Shaping a nanobody against the UPF0102 protein GX545_01310

The target is GX545_01310, a UPF0102 protein from Fibrobacterota. Its site combines a helical face with neighboring loops, offering aromatic and aliphatic side chains alongside positive charges.

Target sequence, possibly one domain of the protein: MKDHSNNTKKGRIAETYAAAYLRRQNYTLLSRNYSFAGGELDIIAETPEGETVFTEVKSVWNTKKGSASYRVSRRKQIKIWKTACHFLHFHGGENKRCRFDVIALDLNNINFKLTHFKNAFDGPQTFHECQYAF

Starting nanobody: QVQLVETGGGLVQAGGSLRLSCATSGFSDQVFNSGWYRQAPGKERELVASILLEDFTKYADSVKGRFTISRDNAKNTISLEMNSLKPDDTAVYYCNIIGLGDPGEENWGQGTQVTVSS

Numbering is sequential along each chain. All structures and shifts in binding here come from computation, not measurement.

Initially, all three binder loops, CDR1 to CDR3, meet target Tyr17. CDR2 also reaches target Trp61, while CDR1 and CDR3 contact target Arg24.

Would a design with Phe56 to Val, Lys58 to Leu and Asp102 to Glu be preferred over the start?

Prediction: No, the start binds better. In CDR2, Phe56 rests against target Lys9, Lys10, Ile13 and Trp61, a patch the smaller valine only grazes. Leucine cannot keep Lys58's hydrogen bonds to the target backbone. The binder shifts, and a new salt bridge from Glu102 to target Arg24 apparently fails to compensate.

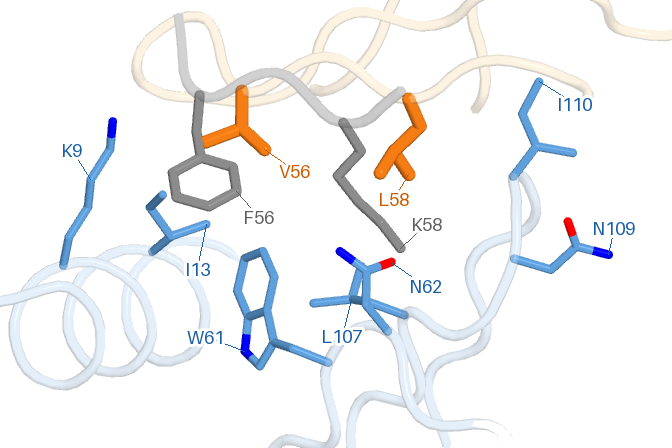
Phe56 to Val and Lys58 to Leu, old side chains gray and new orange, with target Ile13, Trp61 and Ile110 in blue. Here and below, any dashes link polar atoms that lie close in one sampled model; a bond that most other predictions lack is treated as absent in the text.

What do Leu52 to Ile and Lys58 to Ile do to binding?

Prediction: They weaken it greatly. Binder position 52 keeps target Trp61 but loses Tyr17 and Phe112, and Lys58's hydrogen bonds disappear. Two backbone hydrogen bonds to target Tyr17 also go, suggesting that hydrophobicity cannot substitute for fit.

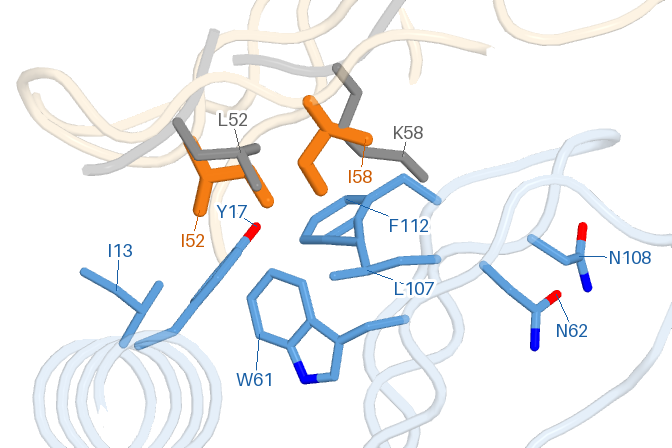
Leu52 to Ile and Lys58 to Ile near target Tyr17, Trp61 and Phe112.

Gain, loss or no change from Asn33 to Asp, Leu52 to Phe and Leu100 to Ile?

Prediction: A large loss. The original residues, one per CDR, together cover target Tyr17, Phe112 and their surroundings. The new design cannot be placed reliably, so contacts do not reveal the cause.

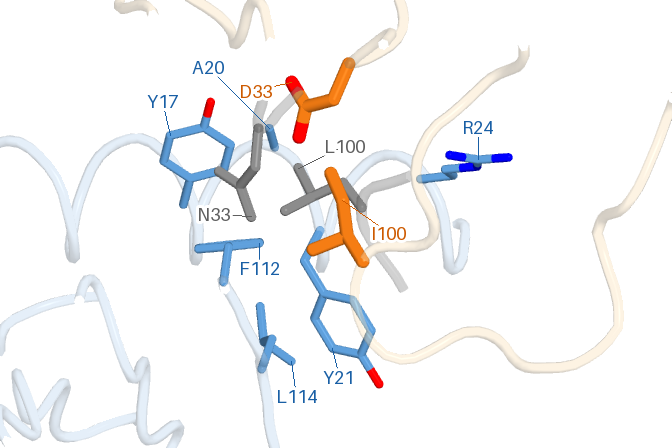
Leu100 to Ile and Asn33 to Asp near target Tyr17 and Phe112.

Does a design with Phe32 to Gln, Leu100 to Val and Asp102 to Ile gain or lose affinity?

Prediction: It loses a great deal. The binder shifts, and position 32 drops its backbone hydrogen bond to target Tyr17. In CDR3, Val100 trades target Ala20 and Tyr21 for Phe112 and Leu114, while nonpolar Ile102 cannot reproduce aspartate's hydrogen bond to target His116.

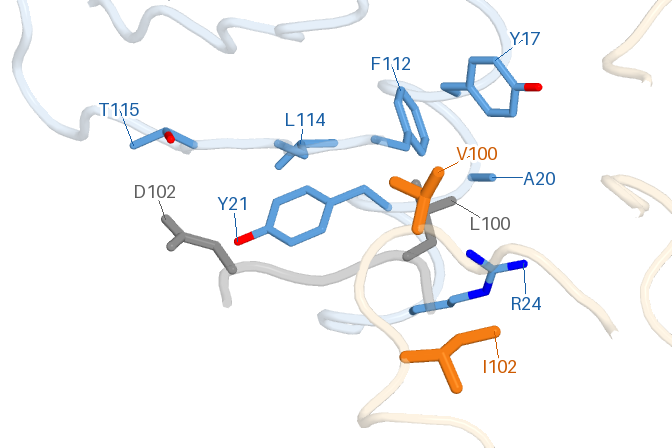
Leu100 to Val and Asp102 to Ile near target Tyr21, Arg24 and Leu114.

Would I regret ordering Phe56 to Leu with Lys58 to His?

Prediction: Probably; binding gets much worse. The changes remove a ring lying against target Trp61 and a long side chain that hydrogen bonds to its backbone. Either could matter, as no dependable arrangement emerges.

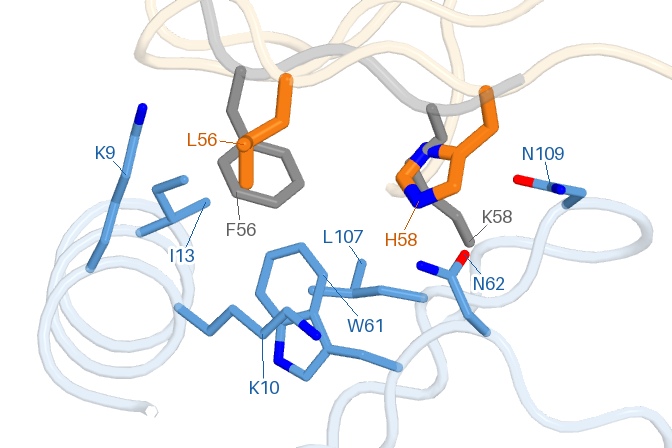
Phe56 to Leu and Lys58 to His near target Ile13, Trp61 and Leu107.

Do Leu52 to Gly and Leu100 to Val reduce affinity?

Prediction: Yes, it seems to fall sharply. Both leucines contact target Tyr17, and trimming them plausibly removes hydrophobic cover, though the new binding geometry is uncertain.

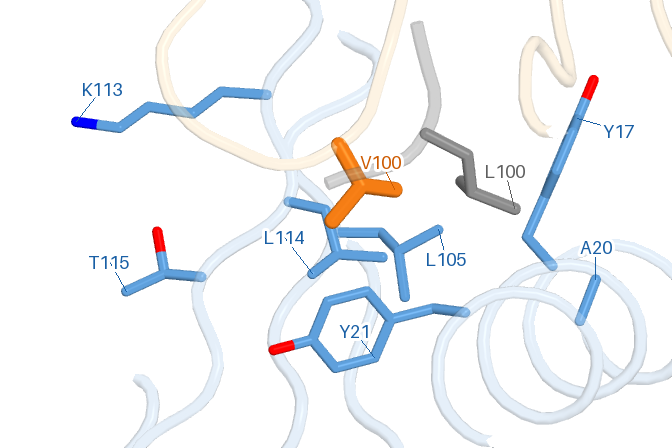
Leu100 to Val, overlaid on the earlier pose, near target Tyr17, Ala20 and Tyr21.

Would Leu53 to Asn with Leu100 to Met be preferred over the best design so far, still the start?

Prediction: Yes, it binds better. Asn53 gives up leucine's hold on the target helix and only brushes Ile13 there, while flexible Met100 lies against target Tyr17 and Leu114. The binder repositions, gaining hydrogen bonds from its Val31 backbone to target Arg24 and from its Asn33 to the backbone of target Asn111. This new seating may explain the gain, but neither change can be credited alone. Both carry forward.

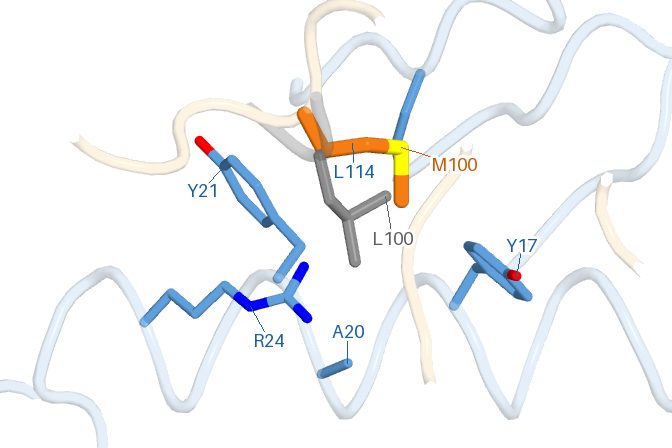
Leu100 to Met near target Tyr17 and Leu114.

What do Val31 to Phe and Ile51 to Thr do to binding?

Prediction: They weaken it severely. Val31 in CDR1 nestles against target Thr16, Tyr17 and Ala20, whereas Ile51 scarcely reaches target Phe112. A bulky ring may crowd the helix, but there is no reliable structure to confirm it.

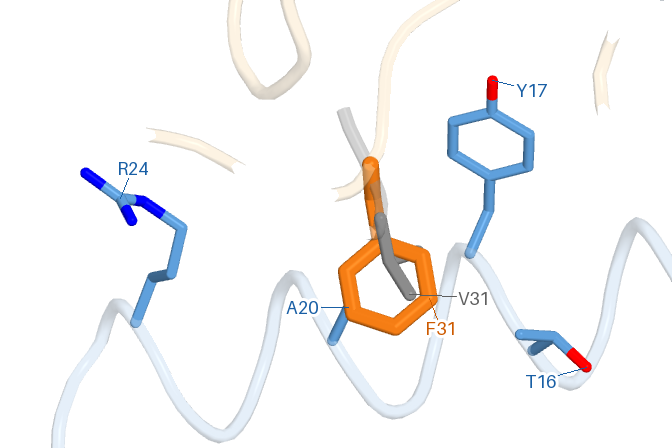
Val31 to Phe near target Thr16, Tyr17 and Ala20.

Gain, loss or no change from Phe32 to Trp and Asn33 to Val?

Prediction: A large loss. Val33 touches target Tyr17 and Phe112 but forfeits the hydrogen bond to Asn111, and Trp32 loses the backbone bond to target Tyr17. Binder Asp29 and Val31 also shed contacts, suggesting a wider loosening of CDR1.

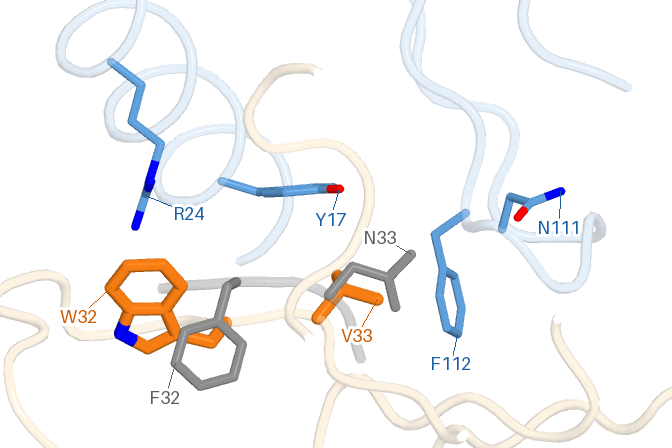
Asn33 to Val and Phe32 to Trp near target Tyr17, Asn111 and Phe112.

Does a design with Gly101 to Ala and Asp102 to Glu gain or lose affinity?

Prediction: It loses heavily. Beforehand, the Gly101 backbone hydrogen bonds to target Gln25, and Asp102 pairs with target Arg24. Afterward, the placement is unclear. Since charge is conserved, glycine's flexibility or the acid's length may matter.

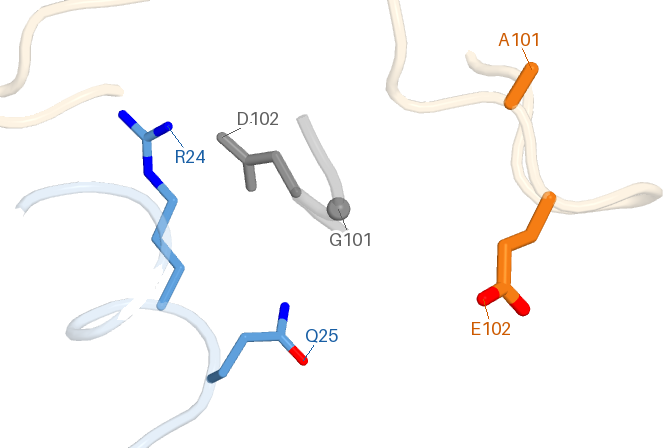
Asp102 to Glu and Gly101 to Ala, overlaid on the earlier pose, near target Arg24 and Gln25.

Would I regret ordering Asn33 to Asp with Asp102 to Glu?

Prediction: Probably; binding gets far worse. Unlike asparagine, aspartate cannot donate a hydrogen bond to the backbone of target Asn111, and it would put charge beside target Phe112. That charge may be costly, but without a trustworthy structure the lengthened acid at 102 also remains a suspect.

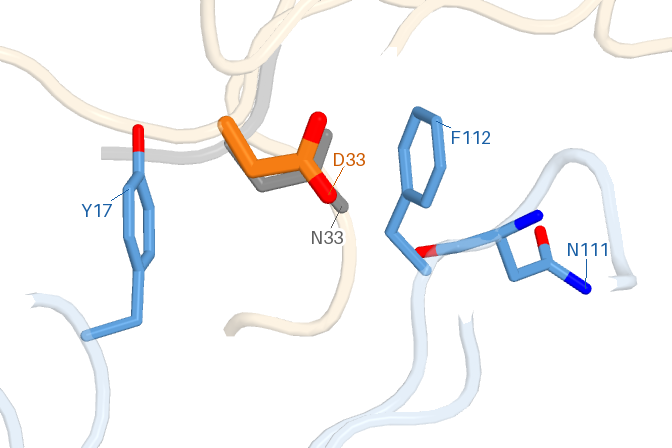
Asn33 to Asp, overlaid on the earlier pose, near target Asn111 and Phe112.

Do Asn33 to Ala, Asp102 to Phe and Pro103 to Gln reduce affinity?

Prediction: No, it seems to increase. Ala33 loses the hydrogen bond but stays against target Phe112. Phe102 leans on target Arg24 in place of a salt bridge, and position 103 still makes no lasting contact. Binder Asp29 loses its salt bridge too, while Leu52 and Phe56 gain contact with target Trp61. Better nonpolar packing may outweigh the polar losses. All three changes carry forward, their separate effects unknown.

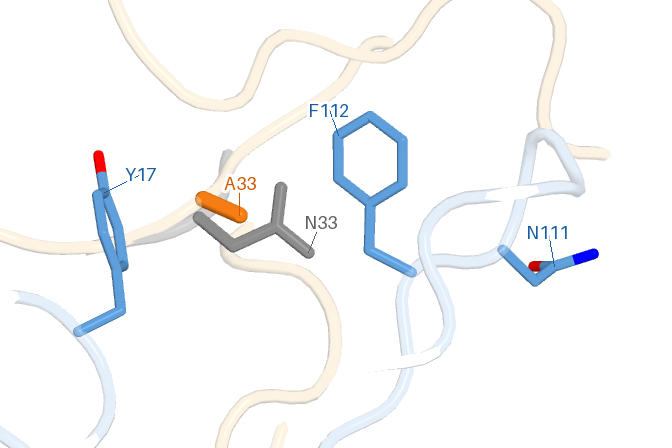
Asn33 to Ala near target Tyr17, Asn111 and Phe112.

Would Phe32 to Ile with Gly99 to Thr be preferred over the best design so far?

Prediction: No, the earlier design binds far better. Neither original residue has much contact with the target, and the new complex is unresolved, so contacts offer no explanation. These positions may support loop shape.

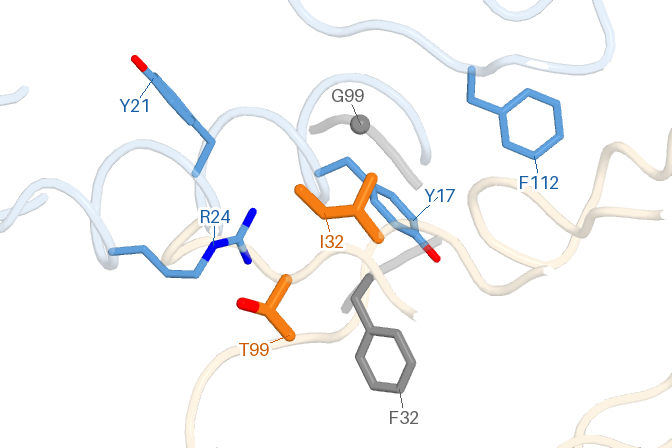
Phe32 to Ile and Gly99 to Thr, overlaid on the earlier pose, near target Tyr17 and Phe112.

What do Asp29 to Asn and Ile98 to Tyr do to binding?

Prediction: They weaken it greatly. Ile98 sits against target Phe112 and Asp29 skims target Arg24, but neither replacement holds a contact. The binder moves, and its Val31 loses target Tyr17, Ala20 and Arg24. Tyrosine may be too large here.

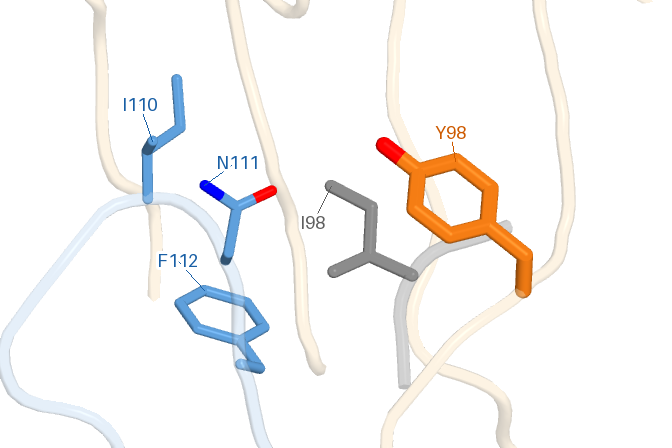
Ile98 to Tyr near target Ile110, Asn111 and Phe112.

Gain, loss or no change from Val31 to Pro, Phe32 to Asn and Phe56 to Leu?

Prediction: A large loss. Pro31 loses valine's contacts with the target helix, perhaps because proline constrains the backbone, and Asn32 makes only glancing contact. Leu56 keeps target Trp61 and Phe112 but no longer reaches Leu107.

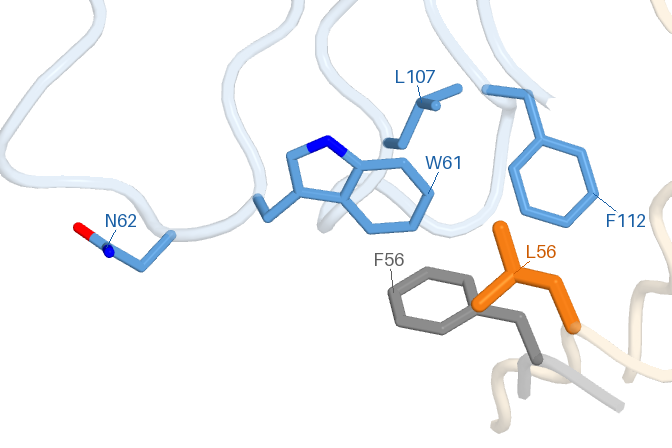
Phe56 to Leu near target Trp61, Leu107 and Phe112.

The best design overall carries Asn33 to Ala, Leu53 to Asn, Leu100 to Met, Asp102 to Phe and Pro103 to Gln. It is predicted to bind far better than the start, with a confidently modelled interface.

Final sequence: QVQLVETGGGLVQAGGSLRLSCATSGFSDQVFASGWYRQAPGKERELVASILNEDFTKYADSVKGRFTISRDNAKNTISLEMNSLKPDDTAVYYCNIIGMGFQGEENWGQGTQVTVSS

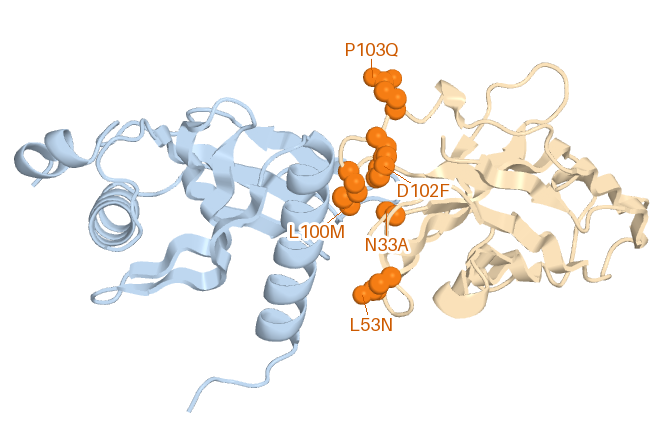
The final complex, target pale blue and binder pale orange, with side chains that differ from the start as orange spheres.

The predictions favor hydrophobic cover over target Tyr17, Trp61, Leu107 and Phe112. The binder supplies it with leucine at 52, an aromatic ring at 56, isoleucine at 98, flexible methionine at 100 and small, neutral alanine at 33. Compact Val31 fits the helix, and target Arg24 takes backbone hydrogen bonds with binder positions 31 and 100, with Phe102 alongside. Polar support comes from binder Asp55, paired with target Lys9, and from Ser50 and Lys58, which hydrogen bond to target loops.

The predictions disfavor bulk or proline at binder position 31, aspartate at 33, smaller residues at 56, tyrosine at 98, valine or isoleucine at 100, and replacing Phe32, Leu52, Lys58, Gly99 or Gly101. Every design combines changes, so each single-position preference remains an inference.